# Designing a minibinder against TPPP family protein CG45057

An aspartate near the start of a helix was the most distinctive residue of this site, a negative charge beside a hydrophobic strip of valine, methionine, leucine and phenylalanine. The target was TPPP family protein CG45057 from Araneidae, possibly one domain of it, and the binder was a 71-residue miniprotein. Every structure and binding effect described here was predicted by computation, not measured.

Target sequence: MTTSEKDLQVMFDLFCQTSKGKGGKLPLEGLKTWFKQAGVTGKASNIKDADIGSAFKNTVRDESGITFVELKELVTNLAKEKKMDQNEIIEKLCGTSTPQPGQTEDAEKKVGAGSV

Starting binder: GSKKEKVKIDITYSKRDKDAELVIEKEENGVKRTLTLEAKNITLEEVLEIIKLVAKLYKDAEIHITITIKN

Here is the predicted structure of the unmutated complex.
């Protein structure tokens, strides 16, 4: 299991616990909360809560909750549908890594003048 | 002999707001990773269940846990 997959498993288990999921399944409400806290959904994202609901229904065998295996399938399918890199979604869901200096700051610095 | 993972876990619980914030910090190969979770409408007893889960998830690591309980 890769480091990112291990962290994804930890986050999944934590959200199952805080969402009171049963049998290793995360309810849809917990899944939406996780994706919002991670910044996968939200104002600046082209992924919406409705997209999560649809992907959930299309992926799970039982609408009471999503398993970890099904979560990985959901992310793969969502990334393909939105023409995104699934690794970027996984990294967001695993929380914040401390990148090497320069890459993150360069992206923010591309906005020229701050008054704009 | 074998390398041992070190994990720092900071939990802040508000008795007034009935919410908690969990921050897990760990480092692998010079890369620090931070996992953050916010839980609302949670009791202190449920926070203790989260601690049990974390101890299980990182059973092979040296774990440092700090809990701050606020009014």
């Amino acid at each position: 299991m890769t480091t990112s997959e291990k962290d994804l498993q930890v986050m999944f288990d934590l959200f199952c616990q805080t969402s009171k999921g049963k049998g290793g399944k995360l309810p849809l409400e917990g899944l939406k909360t996780w994706f919002k806290q991670a910044g996968v959904t939200g104002k600046a994202s082209n992924i919406k809560d409705a997209d999560i609901g649809s992907a959930f229904k299309n992926t799970v065998r039982d609408e009471s909750g999503i398993t970890f295996v099904e979560l990985k399938e959901l992310v793969t399918n969502l990334a393909k549908e939105k023409k995104m890199d699934q690794n970027e979604i996984i990294e967001k869901l695993c929380g914040t890594s401390t990148p090497q200096p320069g890459q993150t700051e360069d992206a923010e610095k591309k906005v020229g003048a701050g008054s704009v | 002999g074998s390398k041992k993972e070190k994990v720092k876990i900071d939990i802040t619980y508000s008795k007034r707001d009935k919410d908690a914030e969990l921050v897990i910090e760990k480092e692998e190969n010079g890369v620090k990773r931070t996992l953050t979770l916010e839980a609302k409408n949670i009791t202190l007893e449920e926070v203790l269940e989260i601690i049990k889960l974390v101890a299980k998830l990182y059973k092979d690591a040296e774990i440092h846990i700090t809990i701050t309980i606020k009014n």

Each round mutated the parent, the best design so far, and was compared with it. Mutated residues always belong to the binder, and target residues are identified as such.

## The strands near target Asp7 and Thr96

Round 1 changed Ile24 to Arg and Thr34 to Asn. Ile24 had grazed target Val10 and Leu14, while Thr34 formed a backbone hydrogen bond with target Thr96. Predicted binding was essentially unchanged, and the parent stayed. In a shifted pose, Arg24 lay against target Met11 and hydrogen-bonded to the backbone of target Cys94, perhaps offsetting packing lost by binder Leu22 and Leu35. Asn34 kept the backbone bond, which needs no particular side chain.

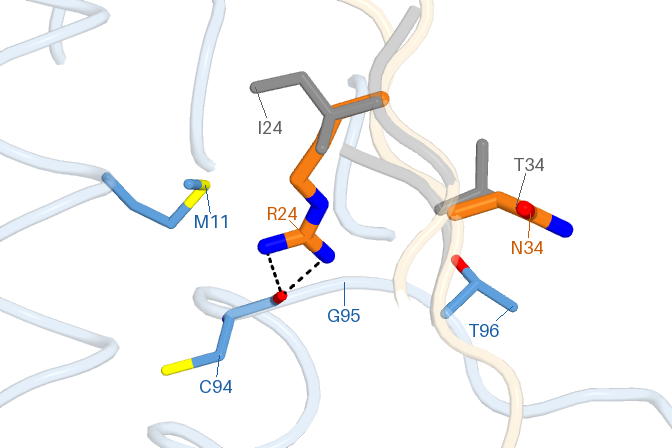
Ile24 to Arg and Thr34 to Asn near target Met11, Cys94 and Thr96, with old side chains gray, new ones orange and target residues blue. Throughout, dashed lines are the polar contacts of just the one model drawn; only those that persist from model to model count as bonds in the text.

In round 2, the mutation was Glu25 to Ile, at a strand position with no steady target contact. Computed binding went down. Ile25 made no steady contact either, but the pose moved and binder Leu22 and Leu35 lost packing. The contacts did not explain why this position should matter.

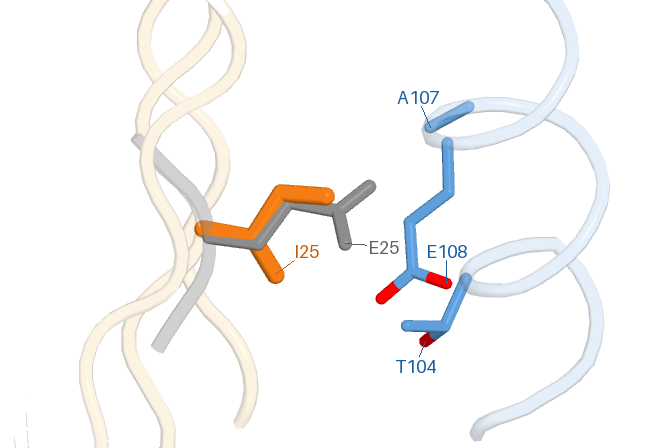
Glu25 to Ile, shown with target Thr104, Ala107 and Glu108.

Round 3 changed Arg33 to Met. The arginine had rested against target Thr3 and formed salt bridges with target Asp7 and Glu91. The predicted effect was strongly negative. Met33 only brushed target Asp7. Methionine is long and flexible but uncharged, so the lost pairing with the acids was the likely cause.

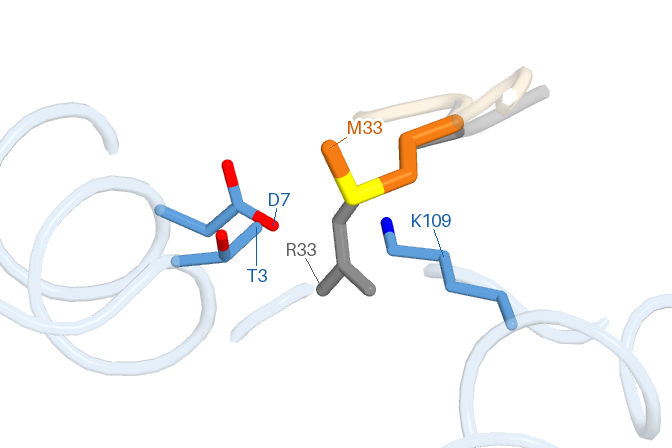
Arg33 to Met near target Thr3 and Asp7.

## The patch around target Leu14 and Thr18

Round 4 changed Ile50 to Lys in the binder's helix, where the isoleucine had packed against target Thr18. Predicted binding was sharply reduced. Lys50 touched target Leu14 and made hydrogen bonds with target Gln17 and Thr18, while binder Leu22 and Leu35 lost packing. The new bonds probably could not repay the cost of putting a charge in a hydrophobic patch.

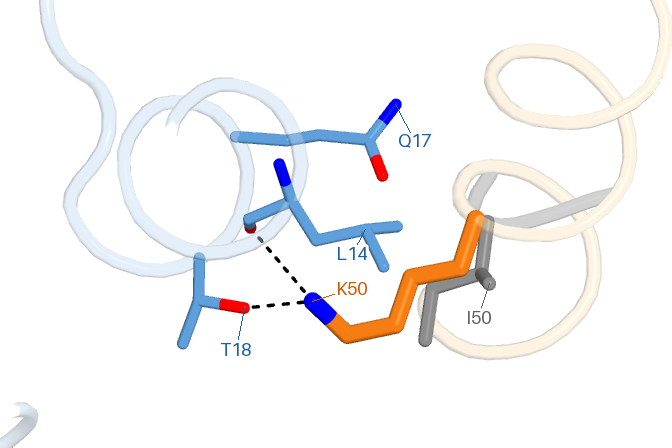
Ile50 to Lys beside target Leu14, Gln17 and Thr18.

Leu22, which lay against target Leu14, was the subject of round 5: Leu22 to Phe. This design underperformed by a wide margin in silico. Phe22 found no steady target contact, and binder Leu35 lost touch with target Val10. The rigid ring may have fitted poorly in a space suited to leucine.

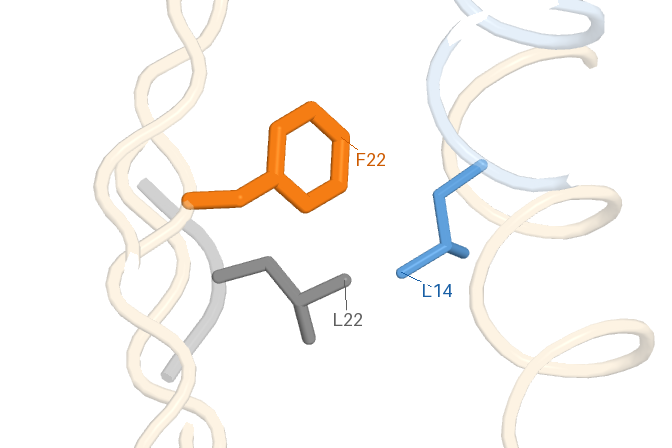
Leu22 to Phe near target Leu14.

Round 6 combined Val31 to His with Ile50 to Lys. Val31 had no steady target contact, and Ile50 sat against target Thr18. Computed binding went far down. His31 gained no steady contact, and Lys50 again hydrogen-bonded to target Thr18. Since the lysine alone had caused a large drop, this round said little about histidine.

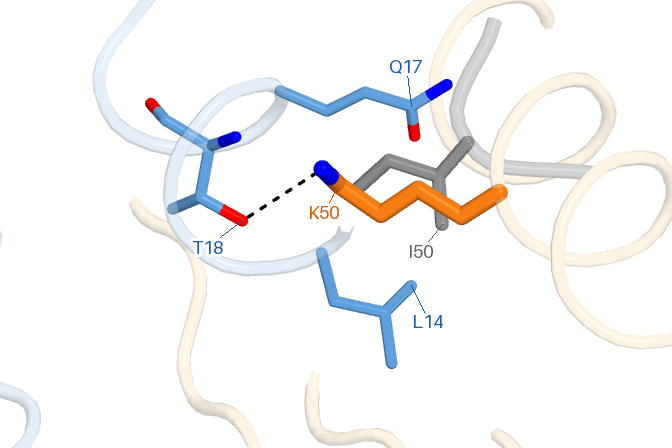
Ile50 to Lys with target Leu14, Gln17 and Thr18.

## The third strand and the charged flanks

Round 7 changed Lys26 to Arg and Lys32 to Arg. Lys26 had a salt bridge with target Asp7, and Lys32 skimmed target Ser97 and Thr98. The design was expected to be a weaker binder. Arg26 kept the bridge and Arg32 remained a light contact, but binder Arg33 lost its bridge to target Glu91. A bulkier neighbor may have disturbed it, though neither mutation was tested alone.

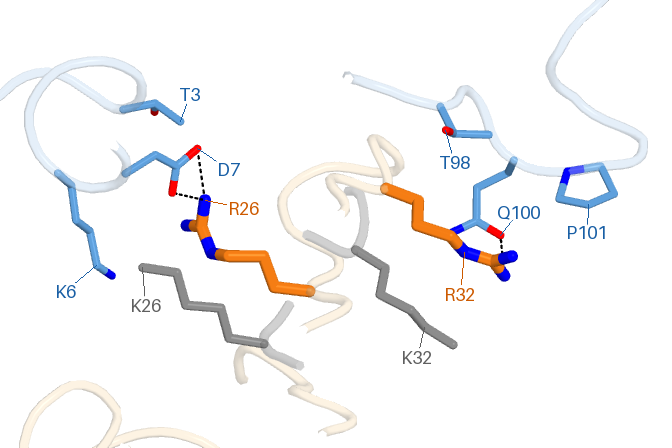
Lys26 to Arg and Lys32 to Arg with target Asp7, Thr98 and Gln100.

In round 8 came Leu37 to Gly, at a residue nestled against target Leu14, Phe15 and Thr18. The predicted effect was large and negative. Gly37 made only faint contact with target Leu14 and Gln37, and binder Glu38 lost its hydrogen bond to target Gln37. Removing the side chain probably left a cavity and loosened the strand.

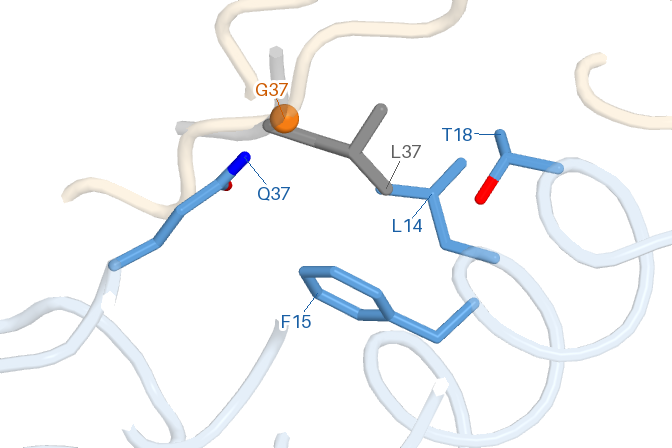
Leu37 to Gly among target Leu14, Phe15, Thr18 and Gln37.

Round 9 paired Lys26 to Arg with Glu46 to Arg. The old residues formed salt bridges with target Asp7 and Lys20, respectively. Predicted binding was greatly reduced. Arg26 held its bridge and added a hydrogen bond to the backbone of target Cys94, whereas Arg46 lost its partner and merely grazed target Gln17. Charge reversal near the target's lysine was a plausible cause, although Arg26 could have contributed.

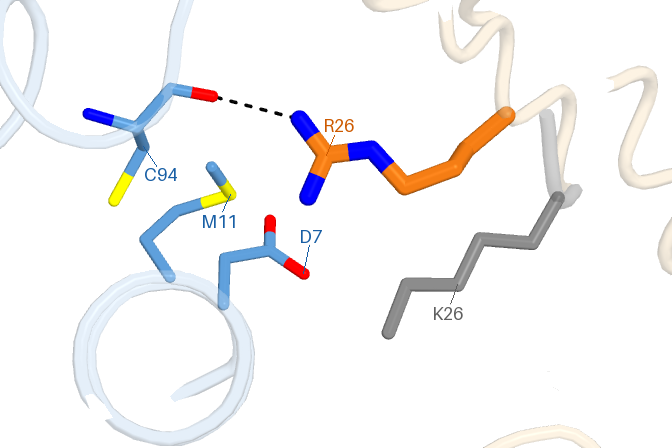
Lys26 to Arg with target Asp7, Met11 and Cys94.

Round 10 changed Leu22 to Ile and Thr34 to Val, at residues that packed against target Leu14 and shared a backbone bond with target Thr96, respectively. The pair underperformed in silico. Val34 kept the backbone bond and added contact with target Thr98, but Ile22, like the earlier phenylalanine, had no steady contact. That suggested a preference for leucine's shape, without isolating it.

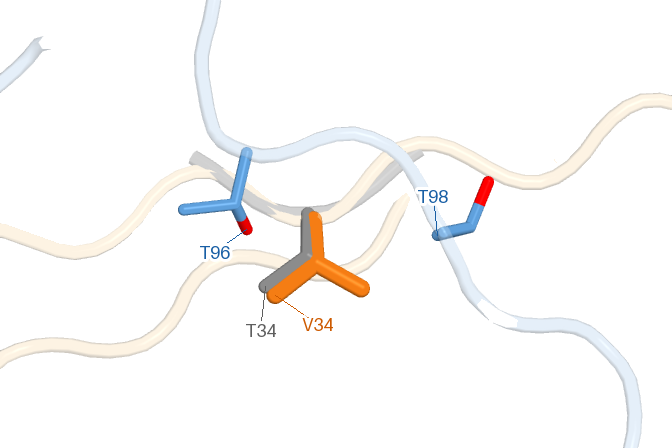
Thr34 to Val beside target Thr96 and Thr98.

The mutations of round 11 were Arg33 to Trp and Tyr58 to Gln. Arg33 had bridged target Asp7 and Glu91, and Tyr58 leaned on target Val10. Computed binding went down steeply. The pose shifted, Trp33 settled against target Gly95 and Pro99, and Gln58 had no steady contact. Binder Lys26 also lost its bridge to target Asp7. As with methionine, an uncharged residue 33 seemed a poor match, though Gln58 may have added to the loss.

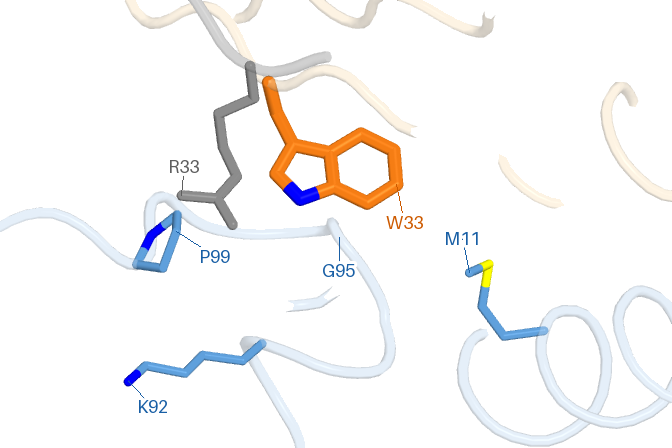
Arg33 to Trp with target Met11, Gly95 and Pro99.

## Along the target helix and the neighboring strand

Round 12 changed Ala20 to Leu, at a strand position lacking steady target contact. Predicted binding was improved, and this design became the parent. Leu20 only lightly touched target Thr18, but binder Ile42 now packed against that residue too. The larger side chain may have filled space within the binder and steadied its neighbors.

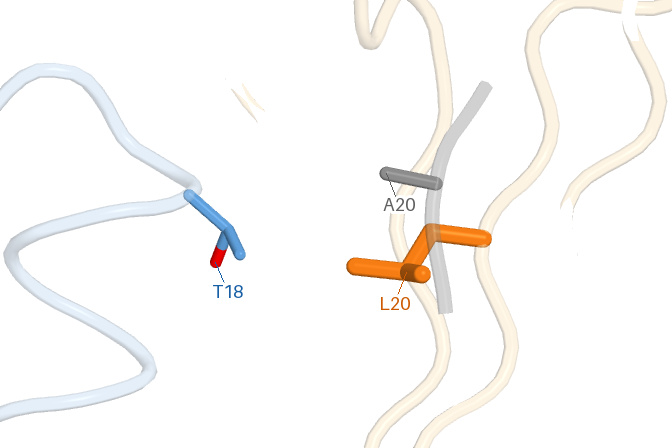
Ala20 to Leu near target Thr18.

Round 13 changed Leu53 to Asp and Leu57 to Ile. Leu53 had covered target Asp13, Leu14 and Gln17, while Leu57 touched target Val10 and Asp13. The design was expected to be a much weaker binder. Asp53 lost the packing and placed a negative charge near target Asp13, and Ile57 contacted target Lys6 and Val10. Repulsion and lost hydrophobic cover were the likely causes, though the isoleucine's share was unknown.

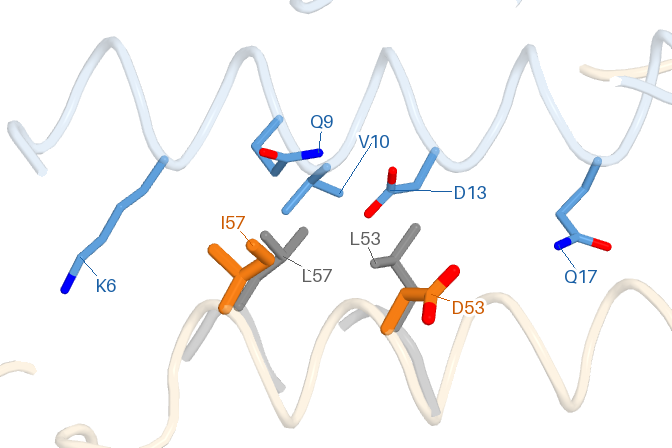
Leu53 to Asp and Leu57 to Ile with target Lys6, Val10, Asp13 and Gln17.

In round 14, Leu35 to Tyr accompanied Ile50 to Val. Leu35 had lain across target Asp7, Val10 and Met11, and Ile50 against target Thr18. The predicted effect was negative. Tyr35 hydrogen-bonded to target Asp7 and reached target Cys94 through Thr96, but binder Arg33 lost its salt bridges. The shorter Val50 only grazed the target. Competition from the ring, thinner packing, or both could have been responsible.

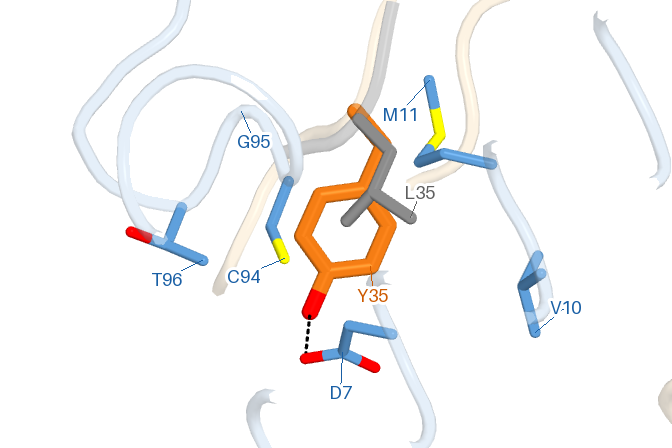
Leu35 to Tyr with target Asp7, Met11, Cys94 and Thr96.

Round 15 changed Val31 to Tyr and Leu35 to Met. In this parent, Val31 brushed target Ser97 and Thr98, and Leu35 packed against target Asp7, Val10 and Met11. The design outperformed the parent in silico and replaced it. Tyr31 lay against target Thr98 and Pro99, Met35 preserved the leucine's contacts, and binder Arg33 gained a hydrogen bond to the backbone of target Cys94. Aromatic rings often pack well on proline, and flexible methionine may have left room for the arginine, but their contributions could not be separated.

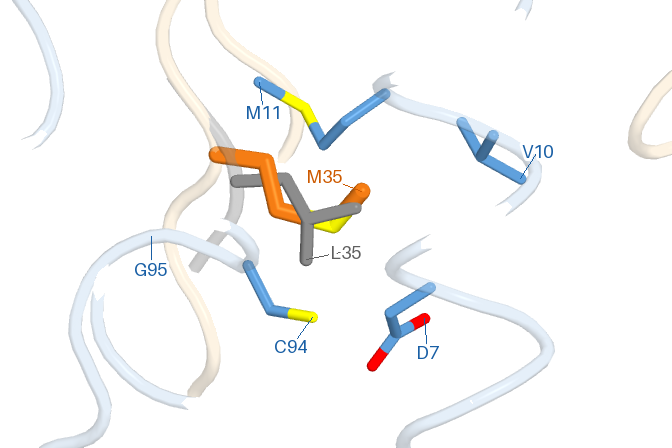
Leu35 to Met with target Asp7, Val10, Met11 and Cys94.

## The rim of the interface

Round 16 changed Glu27 to Lys and Glu46 to Asp. Glu27 had touched target Gln100, and Glu46 formed a salt bridge with target Lys20. Predicted binding was about the same, so the parent was retained. Lys27 still touched the glutamine and Asp46 kept the bridge, suggesting that either acid could serve at position 46.

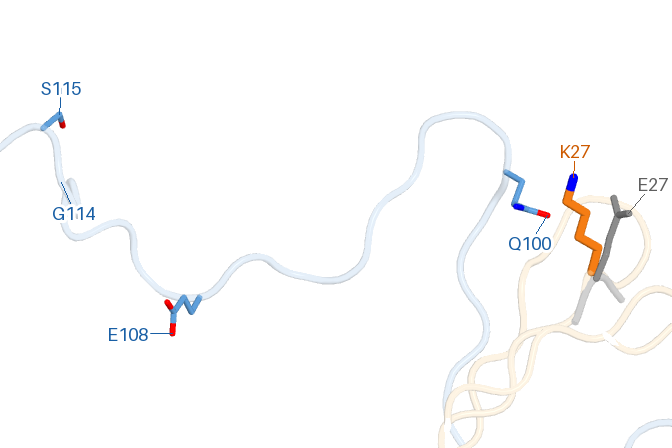
Glu27 to Lys near target Gln100 and Glu108.

Round 17 changed Lys6 to Glu and Glu28 to Asp. Binder Lys6 had no steady target contact, and Glu28 sat near the like charge of target Asp7. The predicted effect was neutral, and the parent stayed. Glu6 made no steady contact, and Asp28 remained near the target's aspartate, presumably leaving any repulsion in place. Binder Arg33 traded its hydrogen bond with target Cys94 for one with target Ser97.

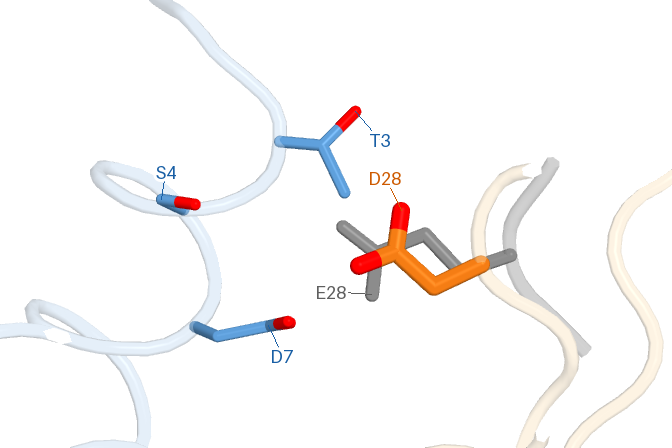
Glu28 to Asp near target Thr3, Ser4 and Asp7.

## The whole interface

The best design came from round 15 and carried Ala20 to Leu, Val31 to Tyr and Leu35 to Met. It was expected to be a much stronger binder than the starting design, and its interface was predicted with confidence.

Final binder: GSKKEKVKIDITYSKRDKDLELVIEKEENGYKRTMTLEAKNITLEEVLEIIKLVAKLYKDAEIHITITIKN

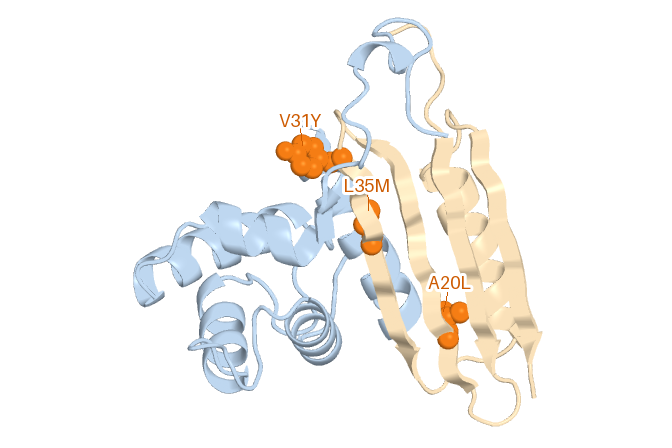
The final complex, with the target pale blue, the binder pale orange and side chains that differ from the start as orange spheres.

## What this target wants from a binder

The predictions favored hydrophobic cover over target Val10, Met11, Leu14, Phe15 and Thr18. Binder Leu22, Leu37, Ile50 and Leu53 supplied it, with leucine or methionine at 35 and help from Leu20 at the edge. They also favored complementary charges at both ends of this strip: binder Arg33 against target Asp7 and Glu91, binder Lys26 beside the same aspartate, and an acid at 46 facing target Lys20. The binder's third strand paired through its backbone with target Thr96 and Thr98, and the favored design placed Tyr31 against target Pro99.

The predictions argued most directly against an uncharged residue at 33, lysine at 50, glycine at 37, phenylalanine at 22 and, for unclear reasons, isoleucine at 25. Paired mutations also cast doubt on an acid at 53, arginine at 26 or 46, and tyrosine at 35. In these models, extra hydrogen bonds did not make up for disturbed packing or lost salt bridges.